# Fitting a minibinder to the helix and loops of TraR

How does a small protein grip a surface that is partly oily, partly charged and partly bare backbone? That is the problem posed by this site on the conjugal transfer protein TraR from Pseudoalteromonas. A helix mixes nonpolar side chains with acids and amides, while nearby loops offer peptide groups for hydrogen bonding. Any polar group a binder covers must give up some of its water.

Our target has this sequence: MNSKQTRHFQDQLECELFTVRQALLAELKQSSQNFAGELAKLLEQSSPAKWLDITAEHINPQQYPHVQRLLKLEAALCQIDIGQFGYCCDCEAQLDANAIQTDPTIQRCRKCALRHT

We begin with this helical minibinder of 70 residues: SGSPVRQMLRLIERIGDPAAREEVRSLIRSGNFPLAARVVNRELGTDDPEGNRAVEKLAKIYWAALLERQ

The two are predicted to dock like this:
């Protein structure tokens, strides 16, 4: 994948990251549980870049789909940063272009994905 | 060298203390990547901010890869 294609996916990922961060905050504010309201205040007082880290310290990420999506988005941006975007995280094979287009957060080729299911 | 998942696994395997290895795995599974990175670097003697940030990136990629299997 060339650098122009990677920049387009980076822009797409950053756009979704902003959206999911706002959805997480809205979800916490709508919760009737006291800890969620306090967590929302803590997030509002911190940089959005810290929100995944802060949230993970206070709640189980597996119970919150927005937090799971945040992780996948941040991991995809980490892969861009280290030059591994578009390659399987297990075998380093180039990922299918249509699969990346559908979801730029995928990390495994079909072969490795099947082996881990 | 190698895939991010293999790099993360090799870092964990280099930790001599079995309790620390399990602590790192547990921290990653709970999404506490900054603390996981600090435990790794404490155990391996690589205590600097650049090293912590690099391991944190690998830990995020590794945990996301584990979620994709679900």
């Amino acid at each position: 994948m060339n650098s122009k294609q990677t920049r387009h996916f980076q822009d797409q990922l950053e756009c979704e990251l902003f959206t999911v961060r706002q959805a997480l905050l809205a979800e916490l504010k709508q919760s009737s549980q006291n800890f969620a309201g306090e967590l929302a205040k803590l997030l509002e007082q911190s940089s959005p870049a810290k929100w995944l880290d802060i949230t993970a310290e206070h709640i189980n990420p597996q119970q919150y789909p927005h937090v799971q999506r945040l992780l996948k988005l941040e991991a995809a941006l980490c892969q861009i940063d280290i030059g591994q975007f578009g390659y399987c995280c297990d075998c380093e094979a180039q990922l299918d272009a249509n699969a990346i287009q559908t979801d730029p957060t995928i990390q495994r080729c079909r072969k490795c994905a099947l082996r881990h299911t | 060298s190698g895939s991010p998942v293999r790099q993360m696994l090799r870092l964990i395997e280099r930790i001599g203390d079995p309790a620390a290895r399990e602590e790192v795995r547990s921290l990653i599974r709970s999404g506490n990547f900054p603390l996981a990175a600090r435990v790794v670097n404490r155990e391996l003697g690589t205590d600097d901010p650049e090293g912590n940030r690099a391991v944190e990136k690998l830990a995020k990629i590794y945990w996301a890869a584990l979620l994709e299997r679900q």

The structures here are computed, and every shift in binding is a prediction rather than a measurement. Each candidate is built from, and compared with, the best design so far, which I call the template. Changes always refer to the binder.

## The N-terminus and the middle of helix 4

We start with R6P+I61L, which is predicted to bind more weakly. In binder helix 1, Arg6 forms a salt bridge with target Glu92 and a hydrogen bond to the backbone of target Asp90. Proline can make neither and simply rests against Asp90. In helix 4, Leu61 still meets target Ala75, Cys78 and Gln79, but loses the backbone hydrogen bond to target Gln107. Either loss could matter, and we keep the template.

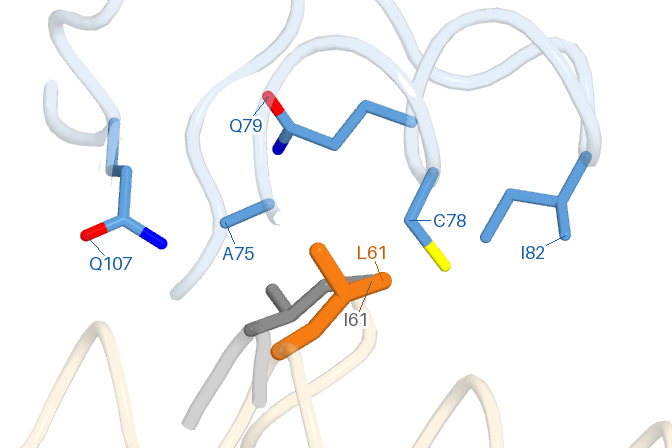
I61L, with the old side chain in gray, the new one in orange, and target Ala75, Cys78, Gln79 and Gln107 in blue. Dashes in these pictures mark polar contacts in a single prediction; only those that persist from model to model count as bonds in the text.

With S3R+K60T, predicted affinity falls. Binder Ser3 hydrogen-bonds to the backbone of target Cys89, whereas arginine only lies along that loop. Binder Thr60 touches the target helix but cannot replace lysine's salt bridge to target Glu74. Binder Arg6 also loses its bridge, so trading polar partnerships for simple contact is a plausible cost.

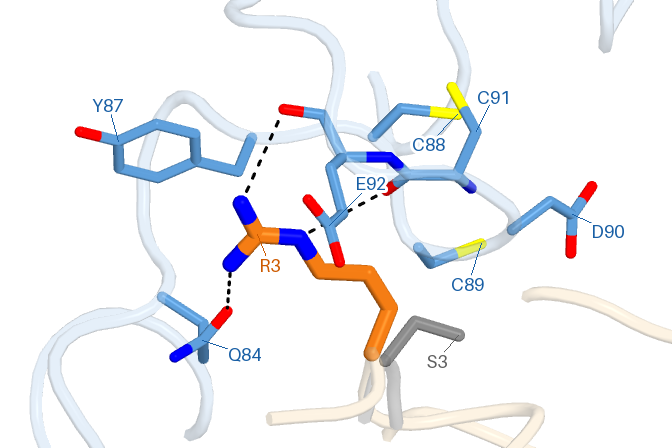
S3R beside target Cys89, Asp90, Cys91 and Glu92.

K57M leaves predicted affinity about where it was. Binder Lys57 lies against target Cys78 and pairs with target Asp81. Methionine gives up the charge but reaches target Ile82, while the binder's Arg6 bridge disappears. Added nonpolar contact may offset these losses. The template stays.

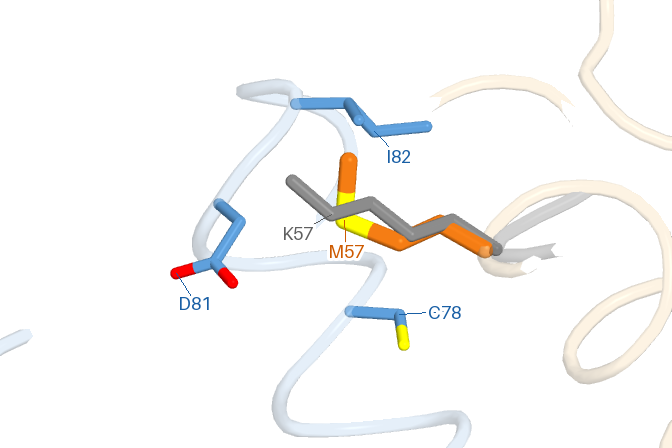
K57M with target Cys78, Asp81 and Ile82.

## The face opposite target Leu71

A64K is expected to reduce affinity sharply. Binder Ala64 sets its methyl group against target Leu71, and with lysine there, the complex cannot be modelled reliably. We have no new contacts to read, but I infer that a long, charged side chain is hard to accommodate between these helices.

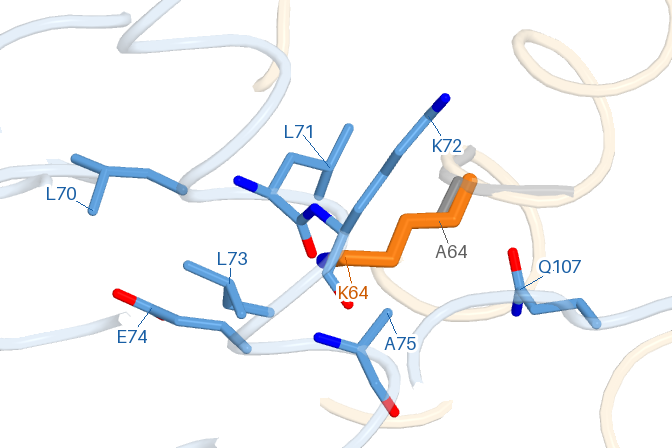
A64K laid onto the template's pose, near target Leu71, Lys72, Ala75 and Gln107.

The candidate S30V+A64Q is predicted to bind more weakly. Binder position 30, in helix 2, only grazes the target with either residue. Binder Gln64 reaches beyond target Leu71 to Lys72, Ala75 and Gln107. Notice that more contact need not mean a better fit: crowding at position 64 would agree with the lysine result, although the valine may contribute.

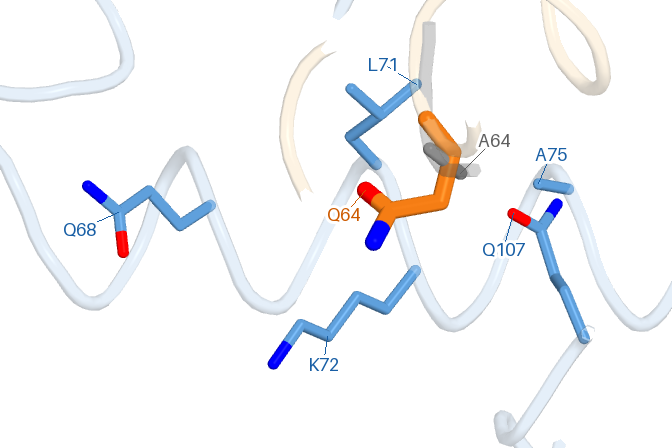
A64Q among target Leu71, Lys72, Ala75 and Gln107.

W63A is expected to enhance affinity greatly. Both tryptophan and alanine touch target Leu71 from helix 4. With the ring gone, binder Leu67 gains contact with target Gln68, although binder Ala65 loses a backbone hydrogen bond to target Gln107. Perhaps the bulky ring keeps the helices from settling together. This change stands alone, so it earns the credit, and the candidate becomes our template.

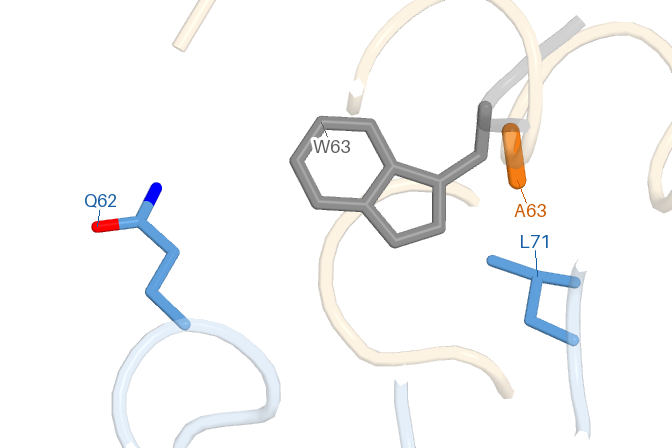
W63A beside target Gln62 and Leu71.

## Along helix 4 and its flanks

For P34S+A54Y, predicted affinity rises. In binder helix 3, Pro34 rests against target Asp53, which serine hardly reaches. In helix 4, Ala54 has no lasting contact, whereas tyrosine extends to target Ile82. An aromatic ring covering a nonpolar side chain is an appealing explanation, but we cannot separate the two changes. Both are carried forward.

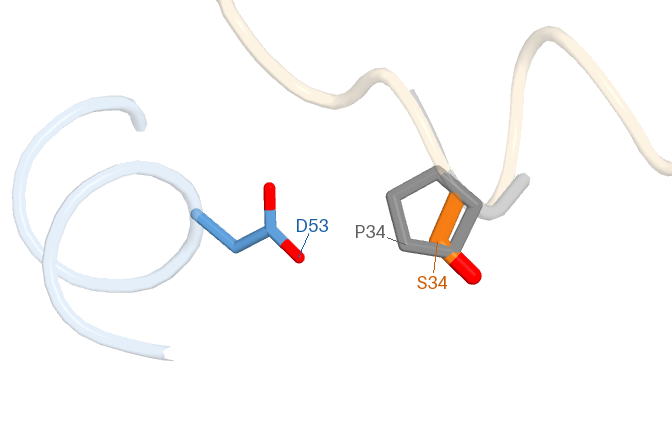
P34S next to target Asp53.

R25L+E68D makes no appreciable difference to predicted affinity. Binder position 25, in helix 2, has no stable partner on the target either way. Binder Glu68 hydrogen-bonds to the backbone of target Gln107, while the shorter aspartate merely brushes target Lys72, Arg108 and His116. That bond seems dispensable here, but neither change is kept.

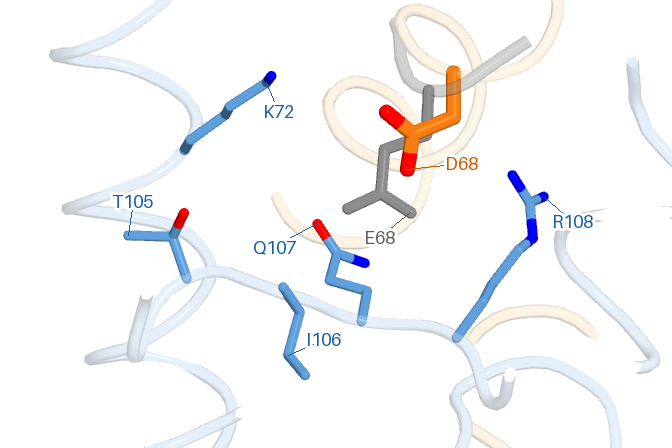
E68D near target Lys72, Gln107 and Arg108.

With I61Y+A65D, predicted affinity falls steeply. In the template, binder Ile61 nestles among target Ala75, Cys78 and Gln79, and the backbone of binder Ala65 bonds to target Arg108. The candidate yields no trustworthy bound arrangement. The ring may be too large, the acid may be costly to bury, or both.

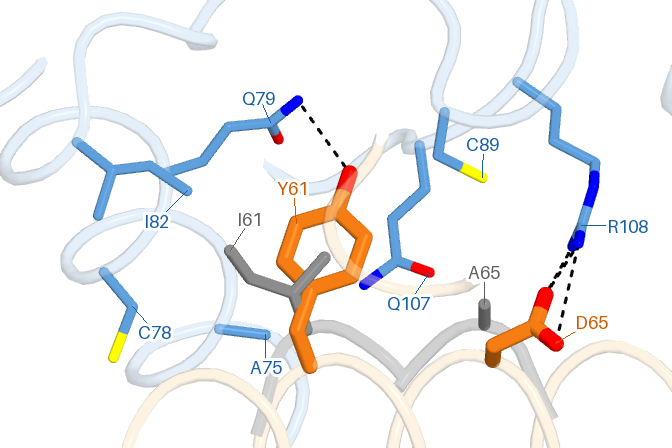
I61Y+A65D with target Ala75, Cys78, Gln79, Gln107 and Arg108.

K57R+L67I is predicted to bind about as tightly as the template. Binder Arg57 preserves the salt bridge to target Asp81, and binder Ile67 meets target Gln68, Leu71 and Lys72 just as leucine does. Similar chemistry appears to do a similar job. Binder Ile61 also picks up target Ile82, to no evident benefit, and the template stands.

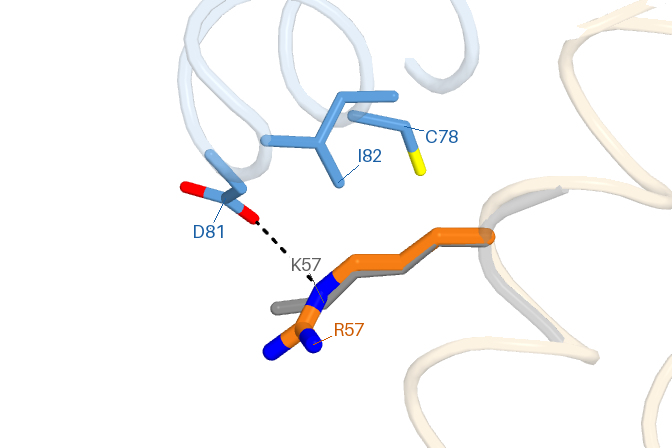
K57R facing target Cys78, Asp81 and Ile82.

## Around target Ala75 and Gln79

The pair S30M+I61F is expected to reduce affinity greatly. Binder Ser30 only skims target Ala56, whereas binder Ile61 sits directly against the target helix. The candidate cannot be placed on the target with confidence. Because the same happens with tyrosine, I suspect an aromatic ring is too bulky at position 61, though neither ring is tested alone.

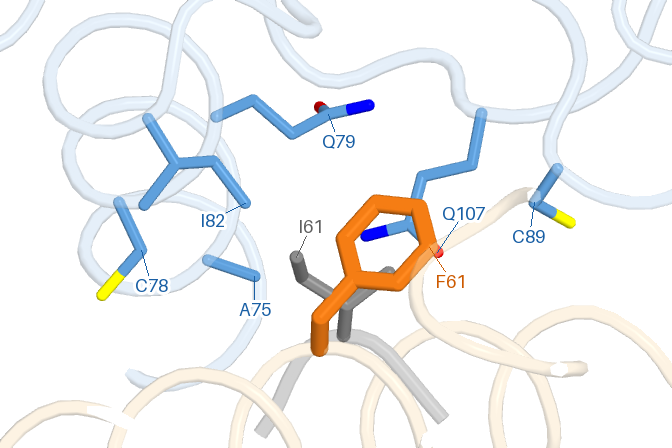
I61F among target Ala75, Cys78, Gln79 and Ile82.

Y54E+I61L is predicted to bind far more weakly. Glutamate at binder position 54 abandons tyrosine's contact with target Ile82, and binder Pro4 loses that residue too. Binder Leu61 again keeps its neighbors on the target helix but loses the backbone bond to target Gln107. Uncovering Ile82 and altering the branching at position 61 may both hurt, despite a regained salt bridge from binder Arg6.

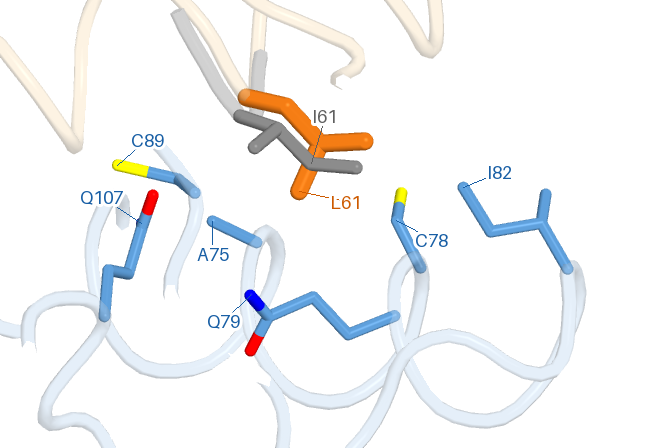
I61L with target Ala75, Cys78, Gln79, Ile82 and Gln107.

Predicted affinity falls with I61N+A64Q. Binder Asn61 adds hydrogen bonds to target Gln79, Gln107 and the Ala75 backbone. Binder Gln64, replacing an alanine that now makes only light contact, bonds to target Gln107 and the Thr105 backbone. Amides must shed water to make such bonds, so these may not repay the loss of isoleucine's nonpolar fit.

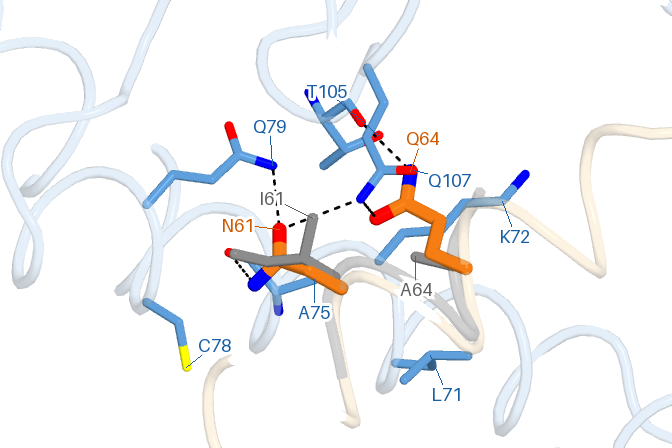
I61N+A64Q among target Leu71, Ala75, Gln79, Thr105 and Gln107.

## The rim and the charged side chains

D48T+R69A is predicted to bind more tightly. Binder position 48 lies in a loop with no persistent target contact, and binder Ala69 touches target His116 as arginine does. Nearby, binder Glu68 gains a hydrogen bond to the backbone of target Arg108, while binder Leu67 leaves target Leu71. The helix end may sit more comfortably, but the contacts do not settle the cause. Both changes enter the template.

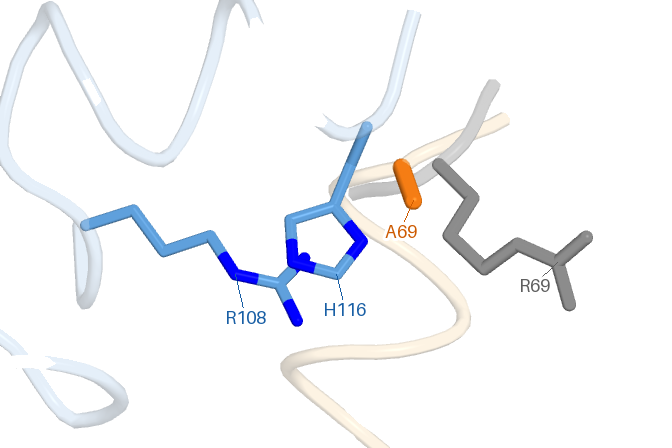
R69A beside target Arg108 and His116.

For K60M+I61N, predicted affinity falls a long way. Binder Met60 loses lysine's salt bridge to target Glu74 and makes only glancing contact. Binder Asn61 bonds to target Gln79 and the Ala75 backbone, but the backbone bond to target Gln107 disappears. The likely cost is losing a charge pair and a nonpolar contact side by side.

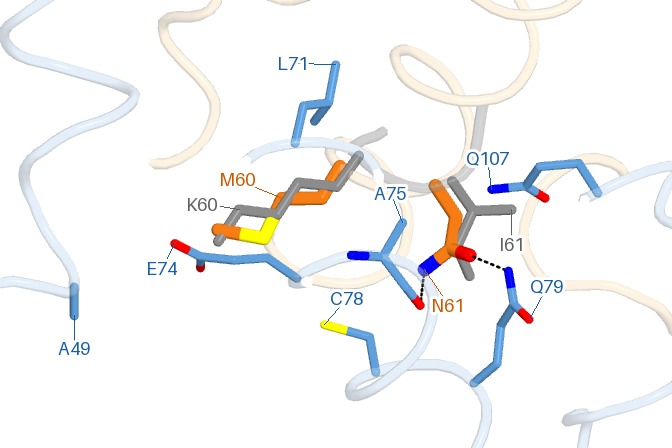
K60M+I61N with target Glu74, Ala75, Cys78, Gln79 and Gln107.

G2L+N32M leaves predicted affinity essentially unchanged. Both positions lie in binder loops. Leucine, like glycine, scarcely reaches target Glu92, while methionine turns asparagine's faint contact into firmer contact with target Ala56 and Glu57. Extra nonpolar surface at this acidic edge apparently buys little, and we keep the template.

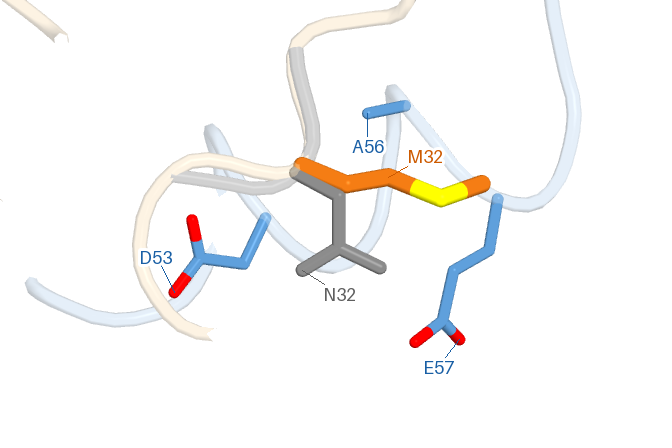
N32M near target Asp53, Ala56 and Glu57.

K57W is expected to reduce affinity. Binder Trp57 touches target Cys78, Asp81 and Ile82 but cannot form lysine's salt bridge. Recall that methionine also gives up that bridge, with no predicted penalty in an earlier template. Lost charge is therefore an incomplete explanation, and the rigid, bulky ring may fit less well than a flexible chain.

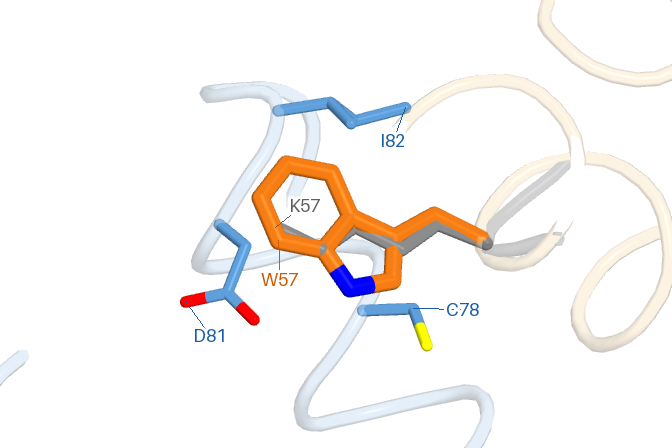
K57W against target Cys78, Asp81 and Ile82.

## The interface as a whole

The best design overall carries P34S+D48T+A54Y+W63A+R69A and is predicted to bind far more tightly than the starting design.

Its sequence is: SGSPVRQMLRLIERIGDPAAREEVRSLIRSGNFSLAARVVNRELGTDTPEGNRYVEKLAKIYAAALLEAQ

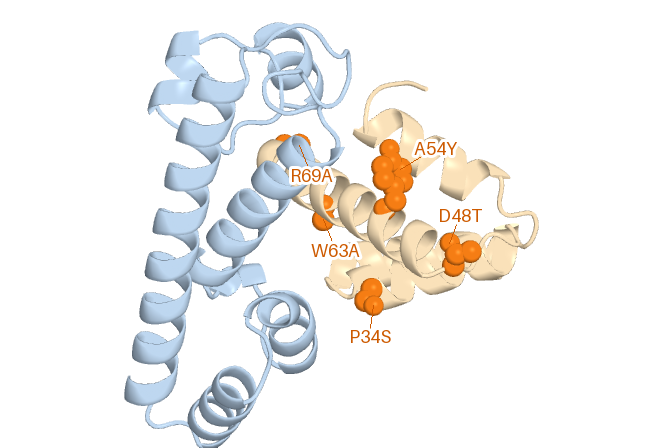
The final complex, with the target in pale blue, the binder in pale orange, and side chains that differ from the start as orange spheres.

So what does TraR want? The predictions favor a binder helix with a compact, nonpolar center. Binder Ile61 fits against target Ala75, Cys78 and Gln79, and every candidate replacing it has lower predicted affinity, though always alongside another change. At binder positions 63 and 64, they favor alanine, with support from single changes at both.

Around that center, the favored binder has Tyr54 covering target Ile82 and Lys60 pairing with target Glu74, although neither is tested alone. Binder position 57 accepts a long, flexible chain, charged or not. At the ends, binder Ser3, Val5, Arg6 and Glu68 hydrogen-bond to the backbone of the target's loops, though the Glu68 contact appears negotiable, and alanine suffices at position 69.

The predictions argue against aromatic rings or an amide at binder position 61, tryptophan at 57 or 63, and long polar side chains at 64. They favor keeping that face of the helix trim, with the longer and charged side chains reaching in from its edges.